Student: Which surface of this DUF222 domain-containing protein from Actinomycetes does the 63-residue minibinder cover?

The target is MNYAQRQADLVSSLVAGADDPAGFDAARLAAARAALLRKRAGEVAAAWPELRLALGTRWSDRFAEWARDRRPAGALSDGWSLARELGAELPPAARVELAARECTHRFDGLGPPIPRRGPALRLVAGHLIVRFGGRMWIWNRNRSSTV

The starting binder is MELTPEQQELFKAFAYLYKALEEMGEEAFLAGYSEEEAAFLRRGREHLKTNYPEQYAKAAAQV

Here is the predicted structure of the unmutated complex.
């Protein structure tokens, strides 16, 4: 038996935990599942800092509730999908973050985001966002006008 | 009138956008924008060409 087979047998045994008291393996699996969701939440927060701030102290719980029955698609895609679902409920900074990502990539919700090559523009939450030549400008139209 | 460095960069970005609009055609280019965004782009293009024609042309040549 090679090492890879021995590891597979160990994992199967832990899952099959047939002689454990009722709920004991279930508690360990639930804890492991929760830990993985927290890890995913951290990765998404790193990619989407304003989305994370928007949900505040409930970030990990809110992400876990949303992600529990969704297959992982990567931090960028998962945050994108969550941000789109929240939409106008998000505070302005998070709505601007989403719109800025919409300027840098195309995302259809199914595959990975694809980088945009040409210019892009968005109007959101009183902000104008323009992306061109790898640079991005964001203006708050309600505070000061440039141009 | 003199443009600040920030204004010059902004004109370059819009010059590129409007150059793409000219090449694709207005209908095809604006189809990817909301009605509000499309209206903003139309007004901005006319505003720049009317009020800052030399600055617009200079910035477009640098794109």
């Amino acid at each position: 038996m090679n090492y890879a087979q021995r590891q597979a047998d160990l994992v199967s045994s832990l899952v099959a935990g047939a002689d454990d008291p009722a709920g004991f393996d279930a508690a360990r699996l639930a804890a492991a599942r929760a830990a993985l969701l927290r890890k995913r939440a951290g990765e998404v927060a790193a990619a989407w800092p304003e989305l994370r701030l928007a949900l505040g102290t409930r970030w990990s719980d809110r992400f876990a509730e949303w992600a529990r029955d969704r297959r992982p698609a990567g931090a960028l895609s998962d945050g994108w999908s969550l941000a789109r679902e929240l939409g106008a409920e998000l505070p302005p900074a998070a709505r601007v973050e989403l719109a800025a990502r919409e300027c840098t990539h195309r995302f259809d919700g199914l595959g990975p985001p694809i980088p945009r090559r040409g210019p892009a523009l968005r109007l959101v939450a009183g902000h104008l966002i323009v992306r061109f030549g790898g640079r991005m400008w964001i203006w708050n139209r309600n505070r000061s006008s440039t141009v | 009138m003199e443009l600040t460095p920030e204004q010059q960069e902004l004109f370059k970005a819009f010059a590129y956008l409007y150059k793409a609009l000219e090449e694709m055609g207005e209908e095809a280019f604006l189809a990817g924008y909301s009605e509000e965004e499309a209206a903003f782009l139309r007004r901005g293009r006319e505003h720049l060409k009317t009020n800052y024609p030399e600055q617009y042309a200079k910035a477009a040549a640098q794109v």

Tutor: It covers a largely hydrophobic patch of strands near the target's C-terminus. All structures and binding changes here are computed, and none is confirmed by measurement. Residues numbered above 63 are always the target's. Each step makes swaps in the template, the best binder so far.

Student: Could E to I at position 9, with L to I at position 17, weaken the interaction?

Tutor: Unlikely; predicted binding stays similar, so the template stands. Both swaps lie in helix 1. Binder I9 still touches W137 but gives up the salt bridge to R135. I17 adds L121 to the old P119 contact, while binder F14 loses V130. Gains and losses may cancel.

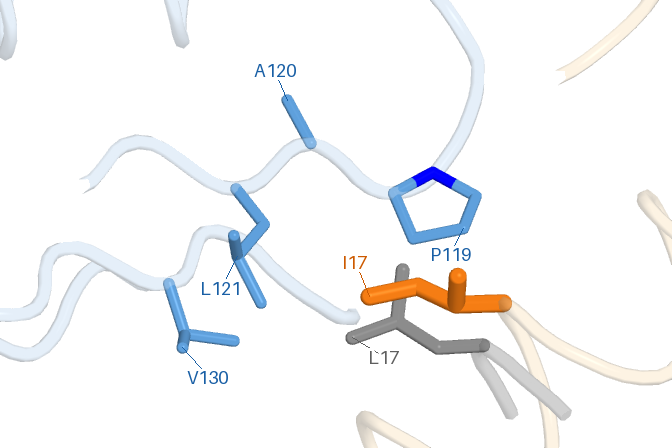
L to I at position 17, with the old side chain gray, the new one orange, and target P119, L121 and V130 blue. The close-ups each come from a single predicted structure, whose polar contacts are dashed; the text follows the consensus of the predictions, so the two can differ.

Student: Does the variant with E to I at position 9 and L to Y at position 17 lose affinity?

Tutor: Yes, predicted affinity is lost. The old residues meet R135, W137 and P119, but the variant cannot be placed reliably, so its contacts offer no explanation. Perhaps tyrosine's hydroxyl is costly to bury here.

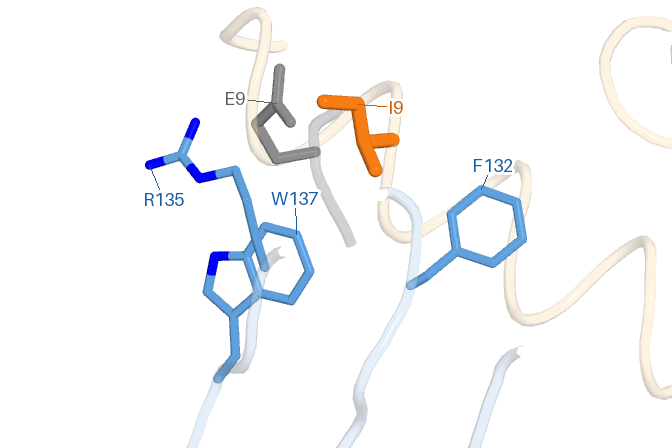
E to I at position 9, beside target F132, R135 and W137.

Student: Does E to I at position 9, with L to F at position 17, reduce affinity?

Tutor: No, it raises predicted affinity, and both swaps enter the template. Where leucine touches only P119, F17 also reaches A120, L121 and V130, though binder F14 loses the last two. I9 trades the R135 salt bridge for contact with W139 and keeps W137. All three variants so far share I9, so the difference points to F17, whose flat, nonpolar ring probably covers this patch better.

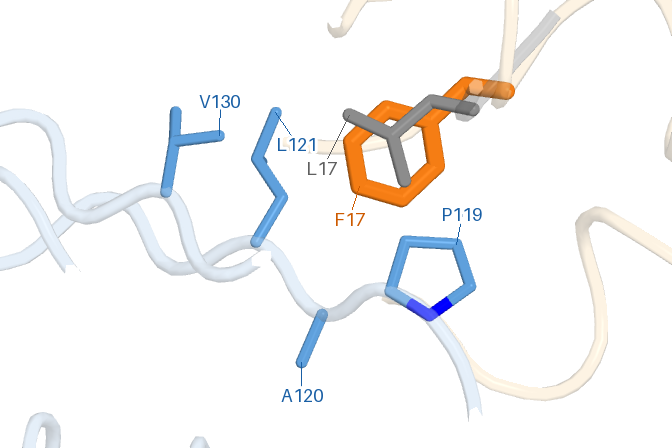
L to F at position 17, beside target P119, A120, L121 and V130.

Student: Could E to G at position 6, with F to R at position 17, weaken the interaction?

Tutor: Yes, it is predicted to weaken it greatly, and no reliable pose emerges. Glycine removes the side chain resting on W139 and may loosen helix 1, while arginine brings charge to F17's hydrophobic site. Either could be responsible.

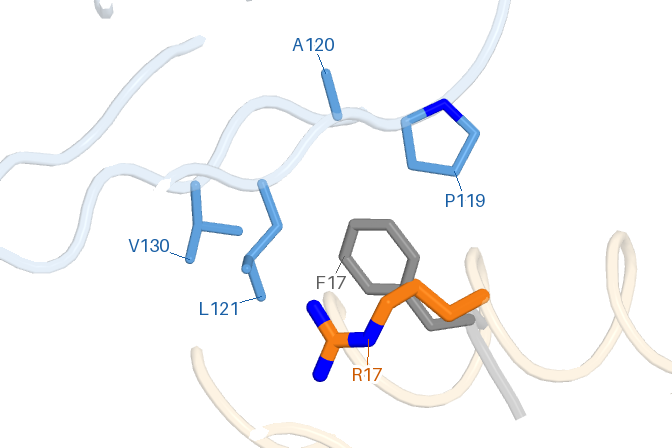
F to R at position 17, laid onto the template's pose near target P119, L121 and V130.

Student: Does the variant with F to I at position 11 and H to R at position 47 lose affinity?

Tutor: No, it gains a great deal of predicted affinity and becomes the template. Position 11, in helix 1, has no lasting target contact either way. Nor does H47 in helix 3, but the longer R47 lies against V147 and hydrogen-bonds to its backbone. Binder A20 also gains P119, and binder Y33 gains a hydrogen bond to the L121 backbone. Arginine's reach is a plausible cause, though neither swap is tested alone.

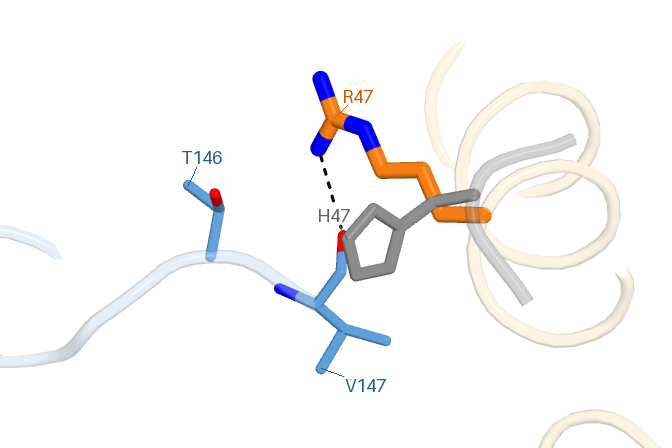
H to R at position 47, beside target T146 and V147.

Student: Does F to Y at position 29, with L to Y at position 48, reduce affinity?

Tutor: Yes, it reduces computed affinity. In helix 2, Y29 only grazes P119, where F29 has no stable contact. In helix 3, Y48 loses leucine's contact with V147. The new A20 contact and Y33 hydrogen bond also vanish, suggesting that the tyrosines disturb how the binder sits.

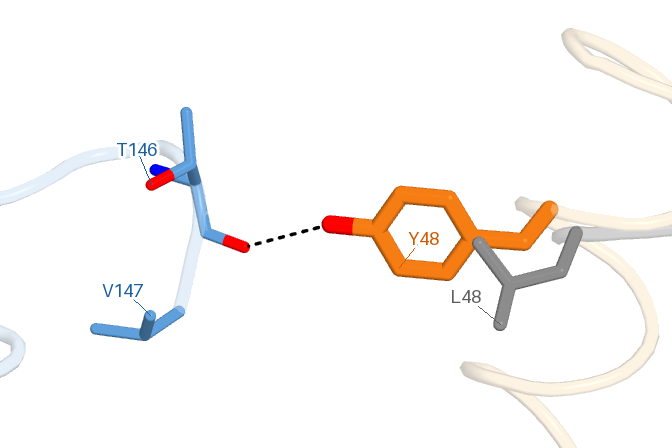
L to Y at position 48, beside target T146 and V147.

Student: Could R to N at position 43, with T to K at position 50, weaken the interaction?

Tutor: Unlikely; it is expected to stay similar, and the template is kept. Both lie in helix 3. N43 removes a positive charge near R141, with no evident benefit, and position 50 has no persistent target contact before or after.

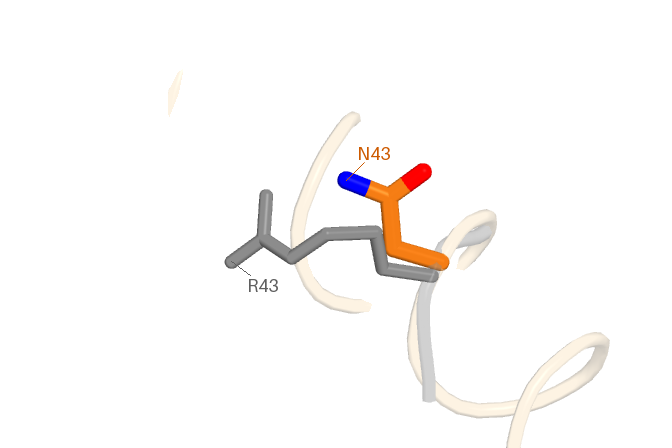
R to N at position 43, with no target residue close enough to draw.

Student: Does the variant with F to K at position 17 and E to F at position 36 lose affinity?

Tutor: Yes, the predicted loss is large, and the pose is uncertain. Lysine puts charge in place of the F17 ring, while replacing E36 in helix 3, which touches L123, removes its salt bridge to R141. Both could hurt.

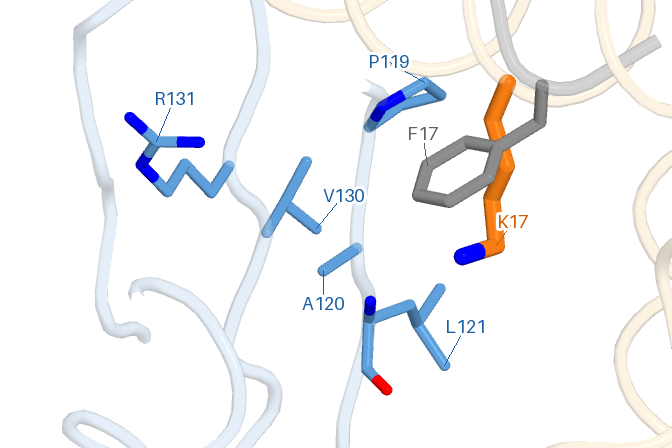
F to K at position 17, laid onto the template's pose near target P119, L121 and V130.

Student: Does Y to K at position 33, with T to K at position 50, reduce affinity?

Tutor: Yes, modelled affinity falls sharply. From a binder loop, Y33 rests on L121 and hydrogen-bonds to its backbone, whereas K33 hardly reaches it. K50 makes no stable contact and is tolerated alongside N43, so losing tyrosine is the likelier cause.

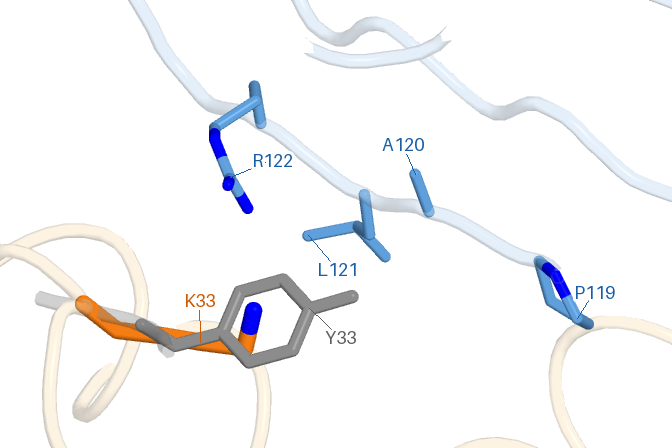
Y to K at position 33, beside target L121 and R122.

Student: Could A to V at position 13, with F to V at position 17, weaken the interaction?

Tutor: Yes, a large weakening is predicted. V13, in helix 1, adds V130 to alanine's F132 contact, but V17 loses all the ring's partners. Binder I9 also loses F132, A20 loses P119, and the Y33 hydrogen bond goes. Valine seems too short for position 17, though crowding at 13 may contribute.

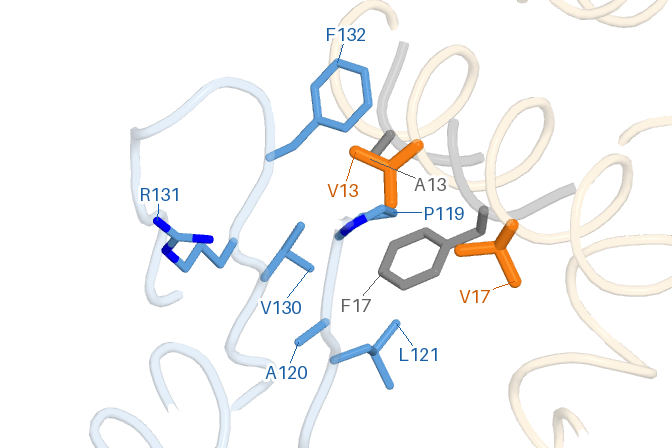
A to V at position 13 and F to V at position 17, beside target P119, L121, V130 and F132.

Student: Does the variant with I to S at position 9 and E to L at position 37 lose affinity?

Tutor: Yes, much of its predicted affinity is lost, and the binder sits differently. S9 keeps W137 and hydrogen-bonds to R135 but leaves F132 and W139. In helix 3, L37 still meets L121, R122 and L123, yet cannot make glutamate's hydrogen bond to the L123 backbone. Either loss might unseat the binder.

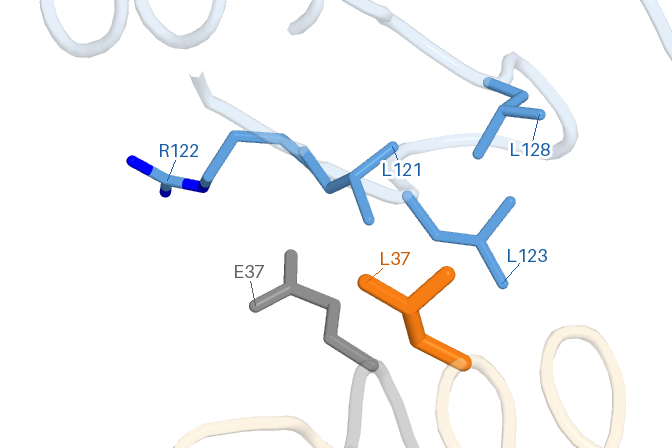
E to L at position 37, beside target L121, R122 and L123.

Student: Does E to M at position 6, with K to R at position 12, reduce affinity?

Tutor: No, it leaves predicted affinity about as it is, and the template stands. These helix 1 positions keep their partners, W139 and F132 respectively, although binder L41 loses L121. Long side chains probably offer similar packing in both versions.

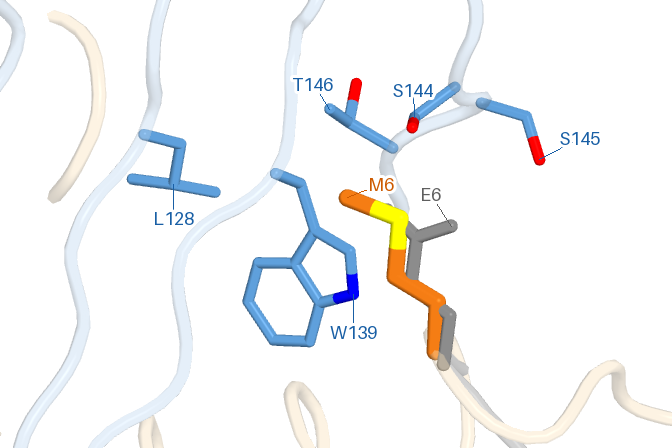
E to M at position 6, beside target L128 and W139.

Student: Could Y to W at position 33, with F to Y at position 40, weaken the interaction?

Tutor: Yes, it is expected to weaken it. In the template, Y33 holds L121, and F40 in helix 3 covers L121, L123 and L128. The variant moves elsewhere: W33 meets target R28 and L29, while Y40 meets target Y3, R6 and Q7, hydrogen-bonding to R6. The larger side chains may fit the original site poorly.

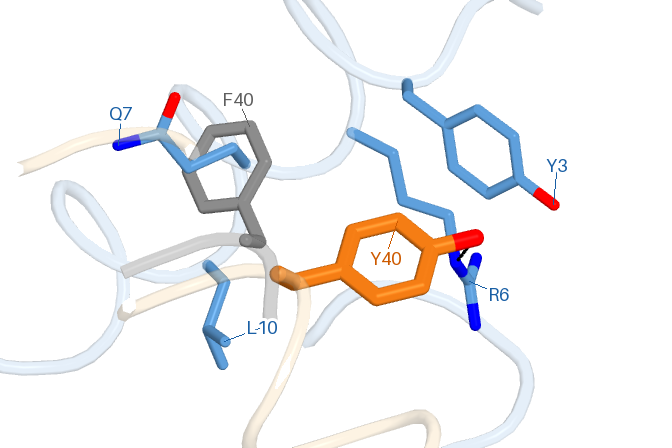
F to Y at position 40, with the old binder laid onto the new pose near target Y3, R6 and Q7.

Student: Does the variant with Y to K at position 33 and R to Y at position 47 lose affinity?

Tutor: Yes, computed affinity drops. K33 gives up L121 and sits near R122, which may repel it, while Y47 loses arginine's hold on V147. Both hydrogen bonds to the target backbone disappear.

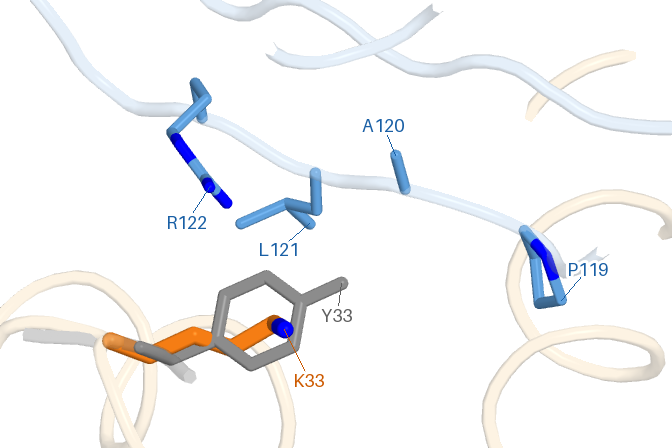
Y to K at position 33, near target A120, L121 and R122.

Student: Does I to Q at position 9, with Y to I at position 16, reduce affinity?

Tutor: Yes, it greatly reduces predicted affinity. Q9 keeps F132 and W137 but loses W139. I16, also in helix 1, touches P119 and F132 just as tyrosine does. The contacts hardly explain so large a drop, though a polar amide and a missing ring may both pack less well.

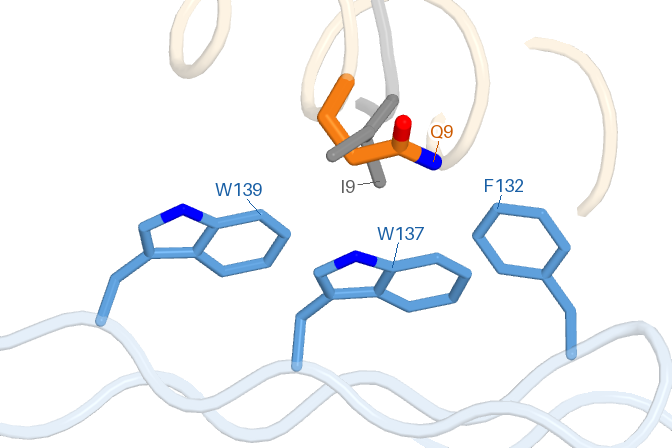
I to Q at position 9, beside target F132, W137 and W139.

Student: Could Y to I at position 33, with R to P at position 47, weaken the interaction?

Tutor: Yes, the prediction is far weaker binding. I33 loses L121 and merely brushes R122, while P47 loses V147 and may distort helix 3. The A20 contact with P119 and the E36 salt bridge to R141 go too.

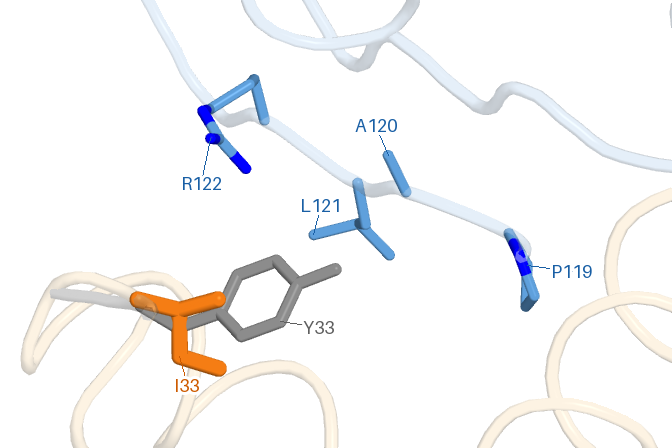
Y to I at position 33, beside target L121 and R122.

Student: Which design comes out best overall?

Tutor: The one carrying E to I at position 9, F to I at position 11, L to F at position 17 and H to R at position 47. It is predicted to bind far better than the start, with a confidently modelled interface.

Its sequence is MELTPEQQILIKAFAYFYKALEEMGEEAFLAGYSEEEAAFLRRGRERLKTNYPEQYAKAAAQV

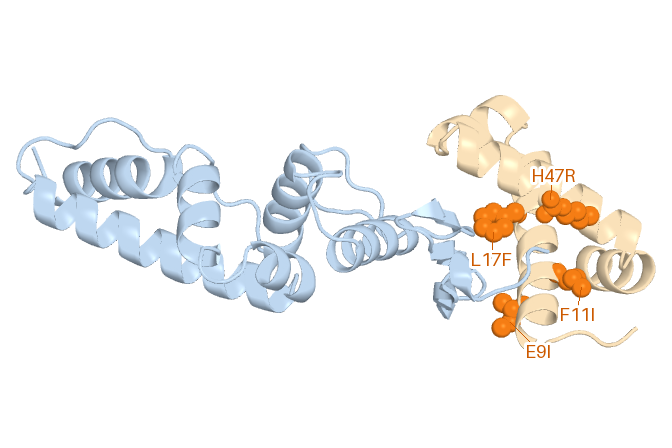
The final complex, with the target pale blue, the binder pale orange, and side chains that differ from the start as orange spheres.

Student: What does this target want from a binder?

Tutor: The predictions favor nonpolar packing held in place by hydrogen bonds to the target backbone. In helix 1, that means phenylalanine at 17 over P119, L121 and V130, probably supported by isoleucine at 9 against the tryptophans and tyrosine at 16. Binder F40 and L48 extend the packing, while Y33, E37 and R47 bond to the backbones of L121, L123 and V147. Since the swaps come in pairs, most individual roles are inferred.

Positions 6, 12, 43 and 50 appear more tolerant. The predictions argue against charged, short or hydroxyl-bearing side chains at 17, replacing Y33, stripping away the backbone hydrogen bonds, and putting glycine or proline into the contacting helices.